The target was a nuclear transport factor 2 family protein from a Geodermatophilaceae bacterium.

Target sequence, possibly one domain of the protein: MSTPLDLIVAWHDAVRDRDLEAVAGLVHSDVEVGGPKGSGHGVDLIREWVQTSGIGLEIESFLQRGLTFVVGQEATWPDPDAAGGRTQPVAVASVFVVQGARISKILRFDEAEAALEAAGFRSTPN

Starting nanobody, numbered sequentially rather than by an antibody scheme: EVQLVESGGGVVQPGGSLRLSCVASRIDFRRRPIAWYRQTPGNQRDWLATINKNGLTNYADSVKGRFTVSRDNAKNTVYLQMNSLRPEDTALYYCRDLSRSYWGQGTLVTVSS

Folding the sequences together gives this model.
């Protein structure tokens, strides 16, 4: 049985495994997806982003208030010129919101402080 | 093979304390968020607390102020200190590596007179 935290962990597993059906199945059909280049809605948007970016996400932290989560992550991308075929890890963060048994919002940020602010959590370091 | 092992469960009187341990093999806990859950019969597992790689912690309201999660990276171990235990804290307690969804087998805590 899945808790809200479990849904977010499962979503990261699906991205790691390139399991696009699972990526799509864990979110609402009109999921809000945001990133540095803007935001939109719809499960197809998140599926396409995962597929085309080739992003790998390793969870480093969870902070939760109600059904809103700030997830710290290390991101990598394909890089044919790099040893091992992937970039060096970059620390990033995301806001996840869960509604019912599915994720309703995934907002990406380049820094944890931006994610904390967007989620309404108090920023700790200045 | 990765293995998480919980220990420290037992029988304790109401108001008592226990310290649970979660020890991992074949993974490096230093970079991993580790969570504690508990489960009573017939119910889903309830999240209790998470400790992140930088030491930041987050607690469920039901245990905040009574339970403390900590880590000792040199021993590859995460702890759950449980104080002021109540009969409703009786459960099977699990640790979980949130990065890879690895679970331990659980350790039983019974709070009874």

All structures and binding outcomes here were computed, and none was measured.

The first candidate, p.Thr50Gly in CDR2, was checked in silico and looked like a binder upgrade, becoming the current lead. The starting nanobody had no reliable placement on the target, and Gly50 made no consistent contact, so contacts did not explain the gain. Removing a branched side chain may have made room for its neighbours.

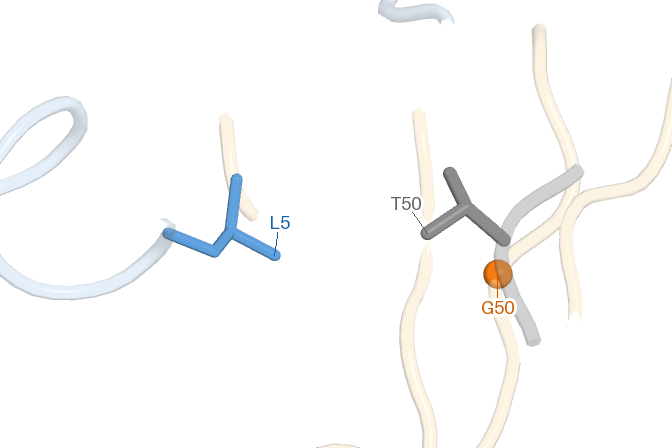
The binder's p.Thr50Gly with target Leu5; in close-ups, the old side chain is gray, the new one orange and target residues blue. The close-ups each come from a single predicted structure, whose polar contacts are dashed; some don't hold up in repeat predictions, and the text doesn't count them.

Introduced into the current lead, p.Leu56Phe in CDR2 produced no net change in predicted binding and was not kept. Both side chains rested against target Leu63, and the aromatic ring found no additional partner.

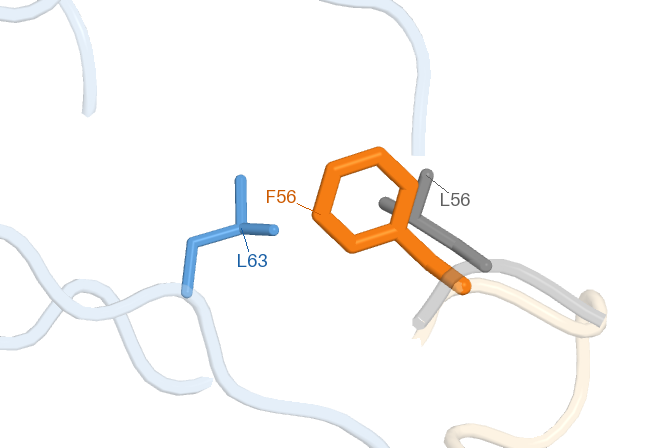
The binder's p.Leu56Phe with target Leu63.

Under p.Arg31Lys in CDR1, modelled affinity held steady, and Arg31 stayed. Either positive side chain only grazed target Glu60, so in this pose there was little to gain or lose.

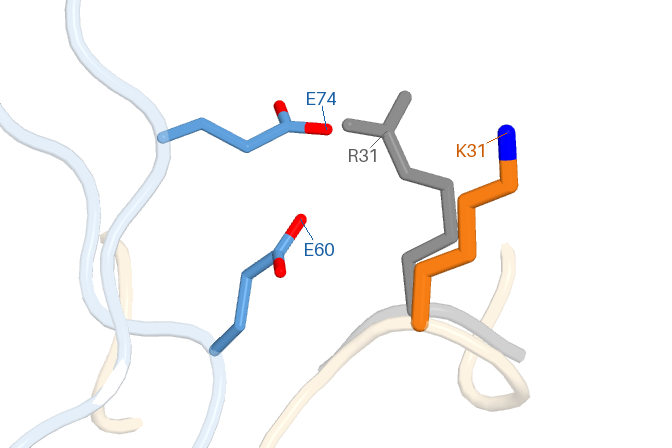
The binder's p.Arg31Lys with target Glu60 and Glu74.

With p.Asn52Asp in CDR2, predicted affinity was far higher, and this candidate became the current lead. Asp52 kept asparagine's contact with target Ser61 and its hydrogen bond to the backbone of target Phe62, while also settling against that phenylalanine.

The pose shifted as well. Binder Lys53 gained a main-chain hydrogen bond with the backbone of target Glu60, and binder Trp47 exchanged target Phe62 for Thr3. Binder Asn58 met target Leu5 but gave up its bond to the Phe62 backbone, and binder Arg96 left target Val9. A carboxylate is a strong hydrogen-bond acceptor, and it may have helped seat CDR2 along this target strand.

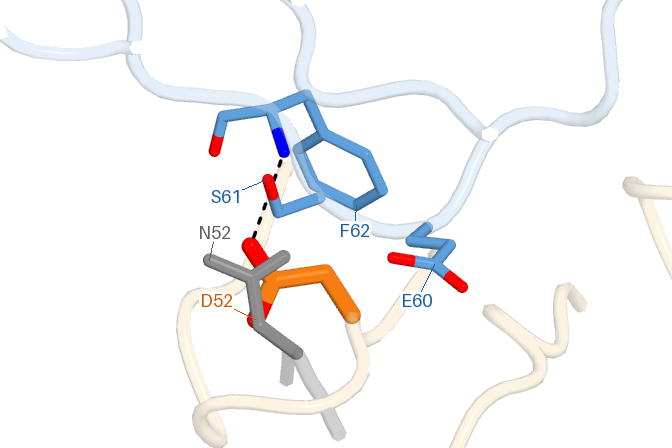
The binder's p.Asn52Asp with target Glu60, Ser61 and Phe62.

Checked in silico, p.Pro33Arg in CDR1 with p.Leu56Tyr in CDR2 looked like a major downgrade and was dropped. Pro33 had nestled against target Ile59 and Glu60, and Leu56 against target Leu63, but the candidate could not be placed reliably. The earlier tolerance of phenylalanine at 56 cast suspicion on the long, charged arginine, though neither swap was isolated.

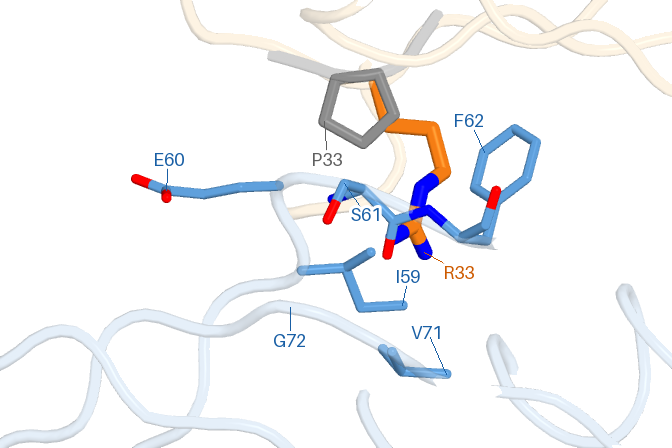
The binder's p.Pro33Arg, laid onto the earlier design's pose, with target Ile59, Glu60, Ser61, Phe62, Val71 and Gly72.

Introduced alone, p.Pro33Leu produced a large loss in predicted binding and was set aside. Leucine still touched target Ile59 and traded Glu60 for Phe62. However, binder Asp52 lost both its packing and its hydrogen bond with target Phe62, and binder Lys53 lost its backbone bond to target Glu60. The larger side chain probably displaced CDR2.

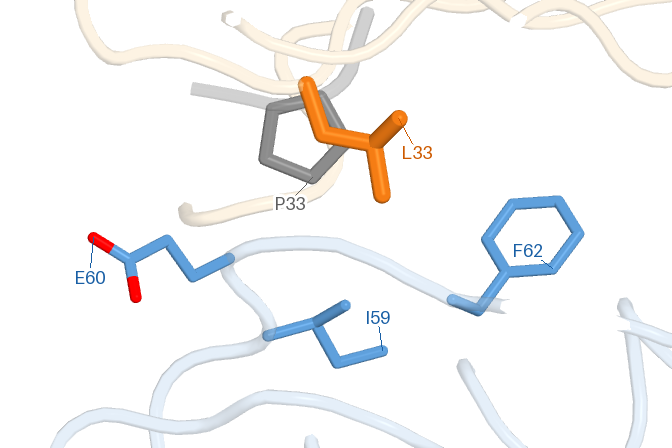
The binder's p.Pro33Leu with target Ile59, Glu60 and Phe62.

Under p.Asn54Arg in CDR2 and p.Ser101Leu in CDR3, computed affinity went down sharply, so neither was kept. Asn54 had only brushed target Ser61, and Ser101 target Asp13 and Arg16, yet the candidate had no dependable pose. Those faint contacts did not explain the drop, although leucine would be an awkward neighbour for charged residues.

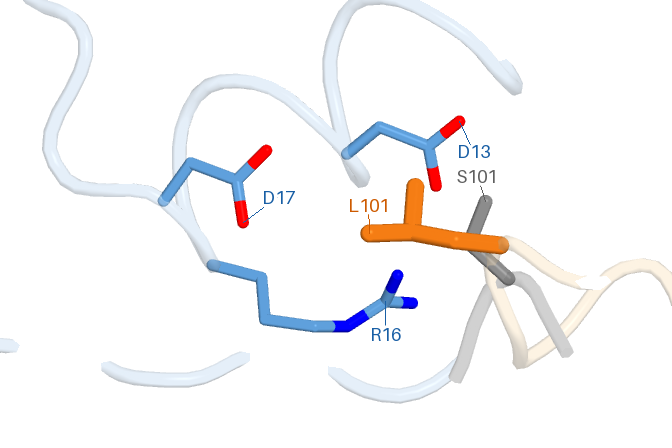
The binder's p.Ser101Leu with target Asp13, Arg16 and Asp17.

The p.Pro33Val candidate's predicted affinity was far lower than the current lead's, and proline stayed. Valine preserved the contacts with target Ile59 and Glu60 and added Phe62. Elsewhere, binder Asp52 stopped packing against target Phe62, binder Asn58 left target Leu5, and the backbone bond from binder Lys53 to target Glu60 disappeared again. Even a small hydrophobic replacement seemed unable to reproduce proline's compact ring and backbone constraint.

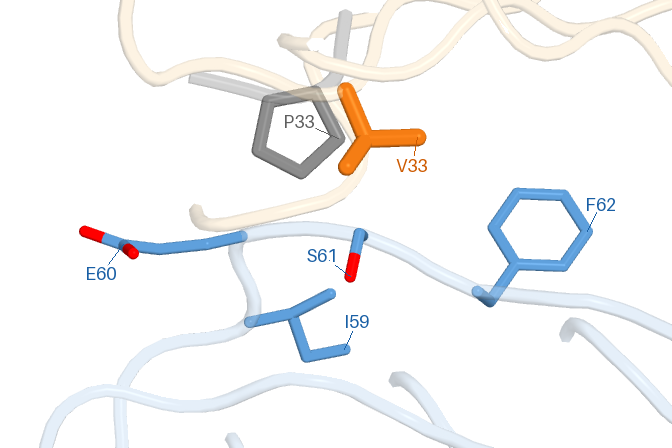
The binder's p.Pro33Val with target Ile59, Glu60, Ser61 and Phe62.

In silico, the CDR2 pair p.Asp52Arg and p.Lys53Tyr looked like a severe downgrade and was discarded. No trustworthy pose emerged. Arginine reversed the charge of the residue bonded to the target's Phe62 backbone, while tyrosine could not form Lys53's salt bridge with target Glu60. Either change could have been responsible.

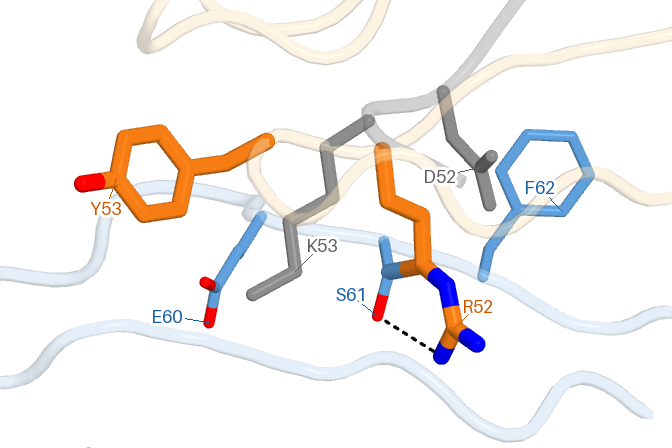
The binder's p.Asp52Arg and p.Lys53Tyr with target Glu60, Ser61 and Phe62.

Introduced together, p.Pro33Asn and p.Asn54Gln produced a steep loss in modelled binding and were not retained. The candidate lacked a reliable placement. Asn54 had scarcely met target Ser61, whereas Pro33 had sat against target Ile59 and Glu60. Losing proline was a plausible cause, but position 54 was never varied alone and could not be cleared.

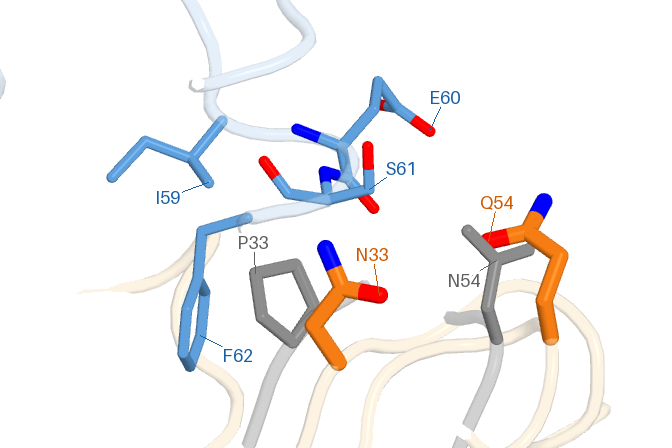
The binder's p.Pro33Asn and p.Asn54Gln with target Ile59, Glu60, Ser61 and Phe62.

Under p.Asn58Ser in CDR2, predicted affinity fell a long way, and the current lead stood. Asn58 had touched target Leu5 and hydrogen-bonded to target Gln64. Serine, probably too short to do either, contacted target Phe62 instead. Binder Lys53 also lost its backbone bond to target Glu60.

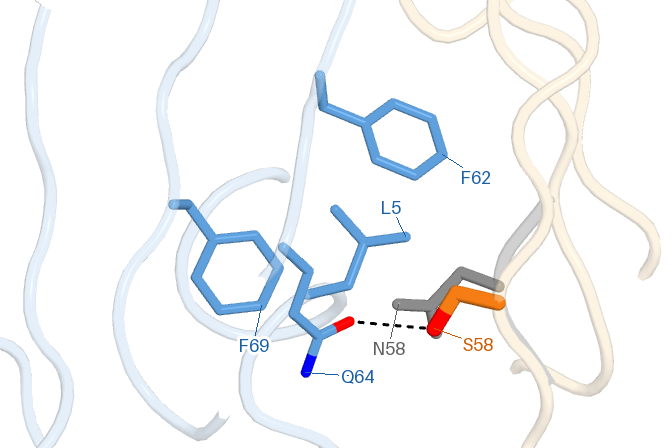
The binder's p.Asn58Ser with target Leu5, Phe62, Gln64 and Phe69.

The candidate carrying p.Arg31Thr and p.Asp52Phe had far lower computed affinity and was dropped. It yielded no credible pose. In the current lead, Arg31 now formed salt bridges with target Glu60 and Glu74, which neutral threonine could not make. Phenylalanine likewise had no side-chain acceptor for the target's Phe62 backbone. The two effects could not be separated.

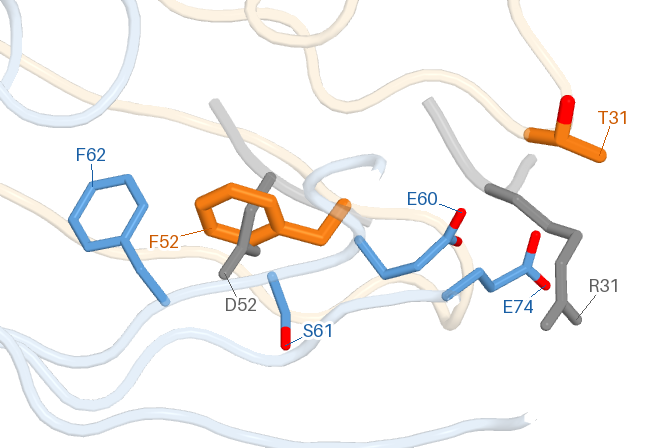
The binder's p.Asp52Phe and p.Arg31Thr with target Glu60, Ser61, Phe62 and Glu74.

Checked alone in silico, p.Asp52Leu looked like a large downgrade and was not kept. The contacts with target Ser61 and Phe62 gave way to an uncertain placement. Leucine branches like aspartate but cannot hydrogen-bond through its side chain, suggesting that position 52 needed a polar acceptor as well as the shape.

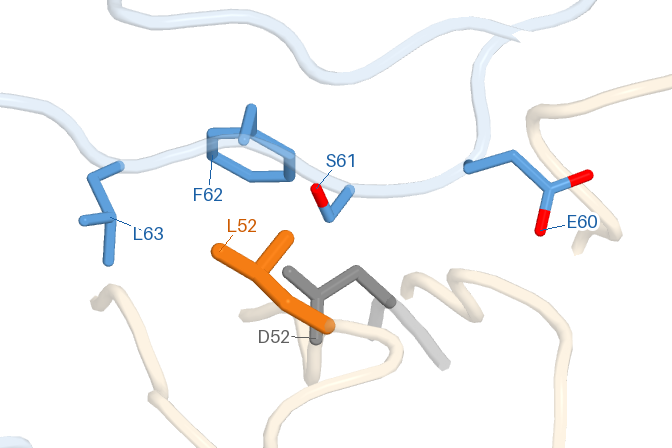
The binder's p.Asp52Leu with target Glu60, Ser61, Phe62 and Leu63.

Introduced into the current lead, p.Ile51Val in CDR2 made no net difference to predicted binding, and isoleucine remained. Both residues only skimmed target Phe62, so trimming one carbon apparently cost little.

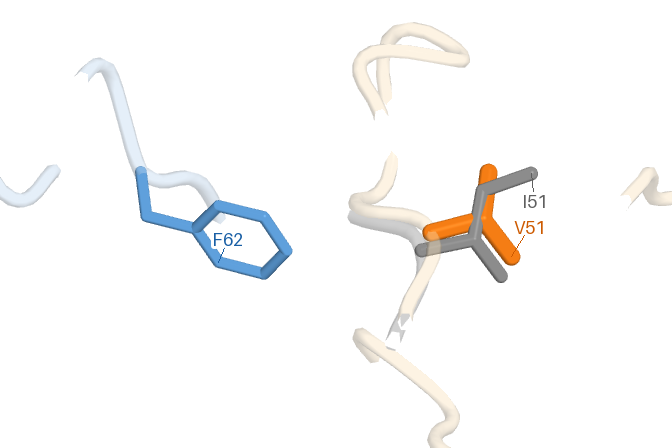
The binder's p.Ile51Val with target Phe62.

Under p.Leu56Thr in CDR2 and p.Arg100Lys in CDR3, modelled affinity went up, and both swaps were carried into the current lead. Leu56 had leaned on target Leu63, whereas the smaller, polar threonine only brushed target Phe62 and Leu63. Lys100 retained arginine's packing and salt bridge with target Glu58. These contacts offered no clear reason for the gain, and neither swap could be credited alone.

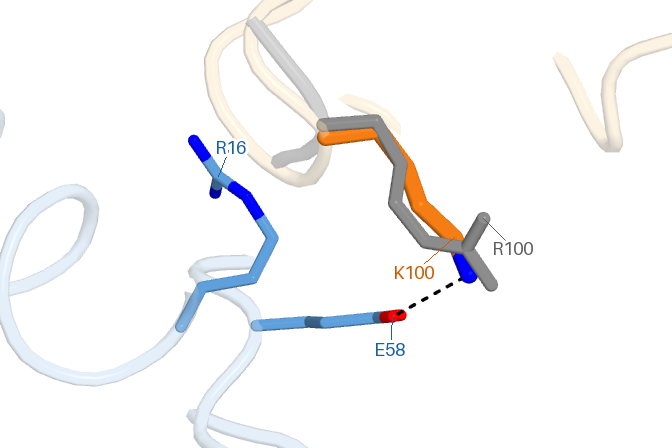
The binder's p.Arg100Lys with target Arg16 and Glu58.

The p.Asn58Gln candidate's predicted affinity was far below the current lead's, so asparagine stayed. Asn58 had contacted target Leu5 and Phe62 and hydrogen-bonded to target Gln64. Glutamine touched Phe62 and Gln64 but lost the bond and the Leu5 contact. Together with the serine result, this suggested that the site needed an amide at asparagine's reach.

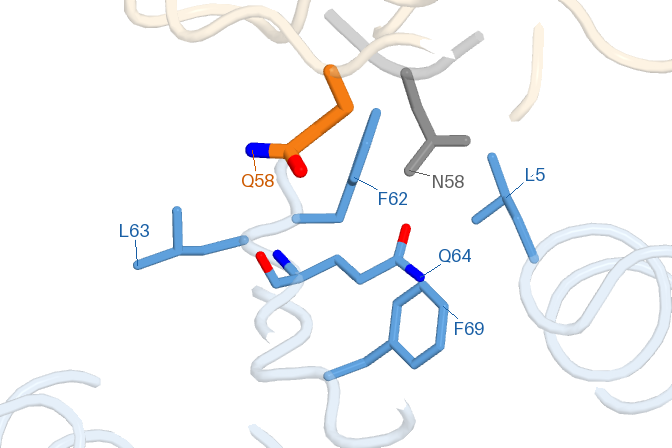
The binder's p.Asn58Gln with target Leu5, Phe62, Leu63, Gln64 and Phe69.

Checked in silico, p.Ser101Lys in CDR3 looked like a wash and was not adopted. Serine had just reached target Asp13 and Arg16, while lysine lay against Asp13 and formed a salt bridge with target Asp17. However, binder Arg96 now sat close to target Arg16, and repulsion between them may have offset the new attraction.

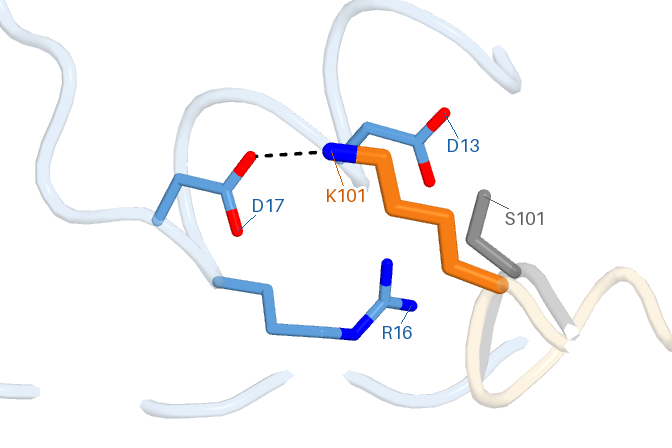
The binder's p.Ser101Lys with target Asp13, Arg16 and Asp17.

The best design overall carried p.Thr50Gly, p.Asn52Asp, p.Leu56Thr and p.Arg100Lys. It had a confidently modelled interface and was predicted to bind far better than the start.

Final sequence: EVQLVESGGGVVQPGGSLRLSCVASRIDFRRRPIAWYRQTPGNQRDWLAGIDKNGTTNYADSVKGRFTVSRDNAKNTVYLQMNSLRPEDTALYYCRDLSKSYWGQGTLVTVSS

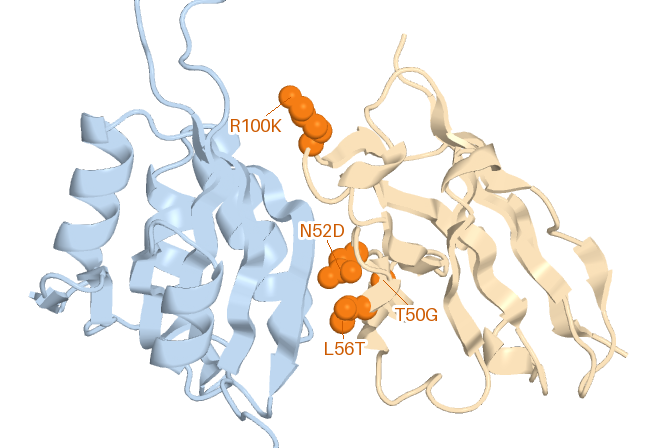
The final complex, with the target pale blue, the binder pale orange and side chains that differ from the start as orange spheres.

The predictions favored a binder fitted closely to the target strand from Glu58 to Gln64. That meant a small, charged acceptor, Asp52, at the target's Phe62 backbone, compact Pro33 against target Ile59 and Glu60, and Asn58's short amide at target Gln64. Binder Lys53 and Ser99 added hydrogen bonds to the backbone of target Glu60 and Ile59, respectively, and glycine was preferred to threonine at binder position 50.

Positive side chains met the target's acids in the favored model: binder Arg31 paired with Glu60 and Glu74, Lys53 with Glu60, Lys100 with Glu58, and Arg96 with Asp13. On the target helix, the framework's Tyr37 hydrogen-bonded to Asp6 and CDR3's Leu98 covered Val9, while the framework's aromatic Trp47 spanned target Thr3, Leu5 and Asp6. Most of these supporting residues were never varied alone.

The predictions argued against replacing the binder's Pro33, putting hydrophobic bulk at 52, or shortening or lengthening Asn58. Binder positions 51, 56 and 101 tolerated some change, but an added contact did not in itself improve predicted binding, and it came with large losses when CDR2's backbone bonds to the target strand were broken.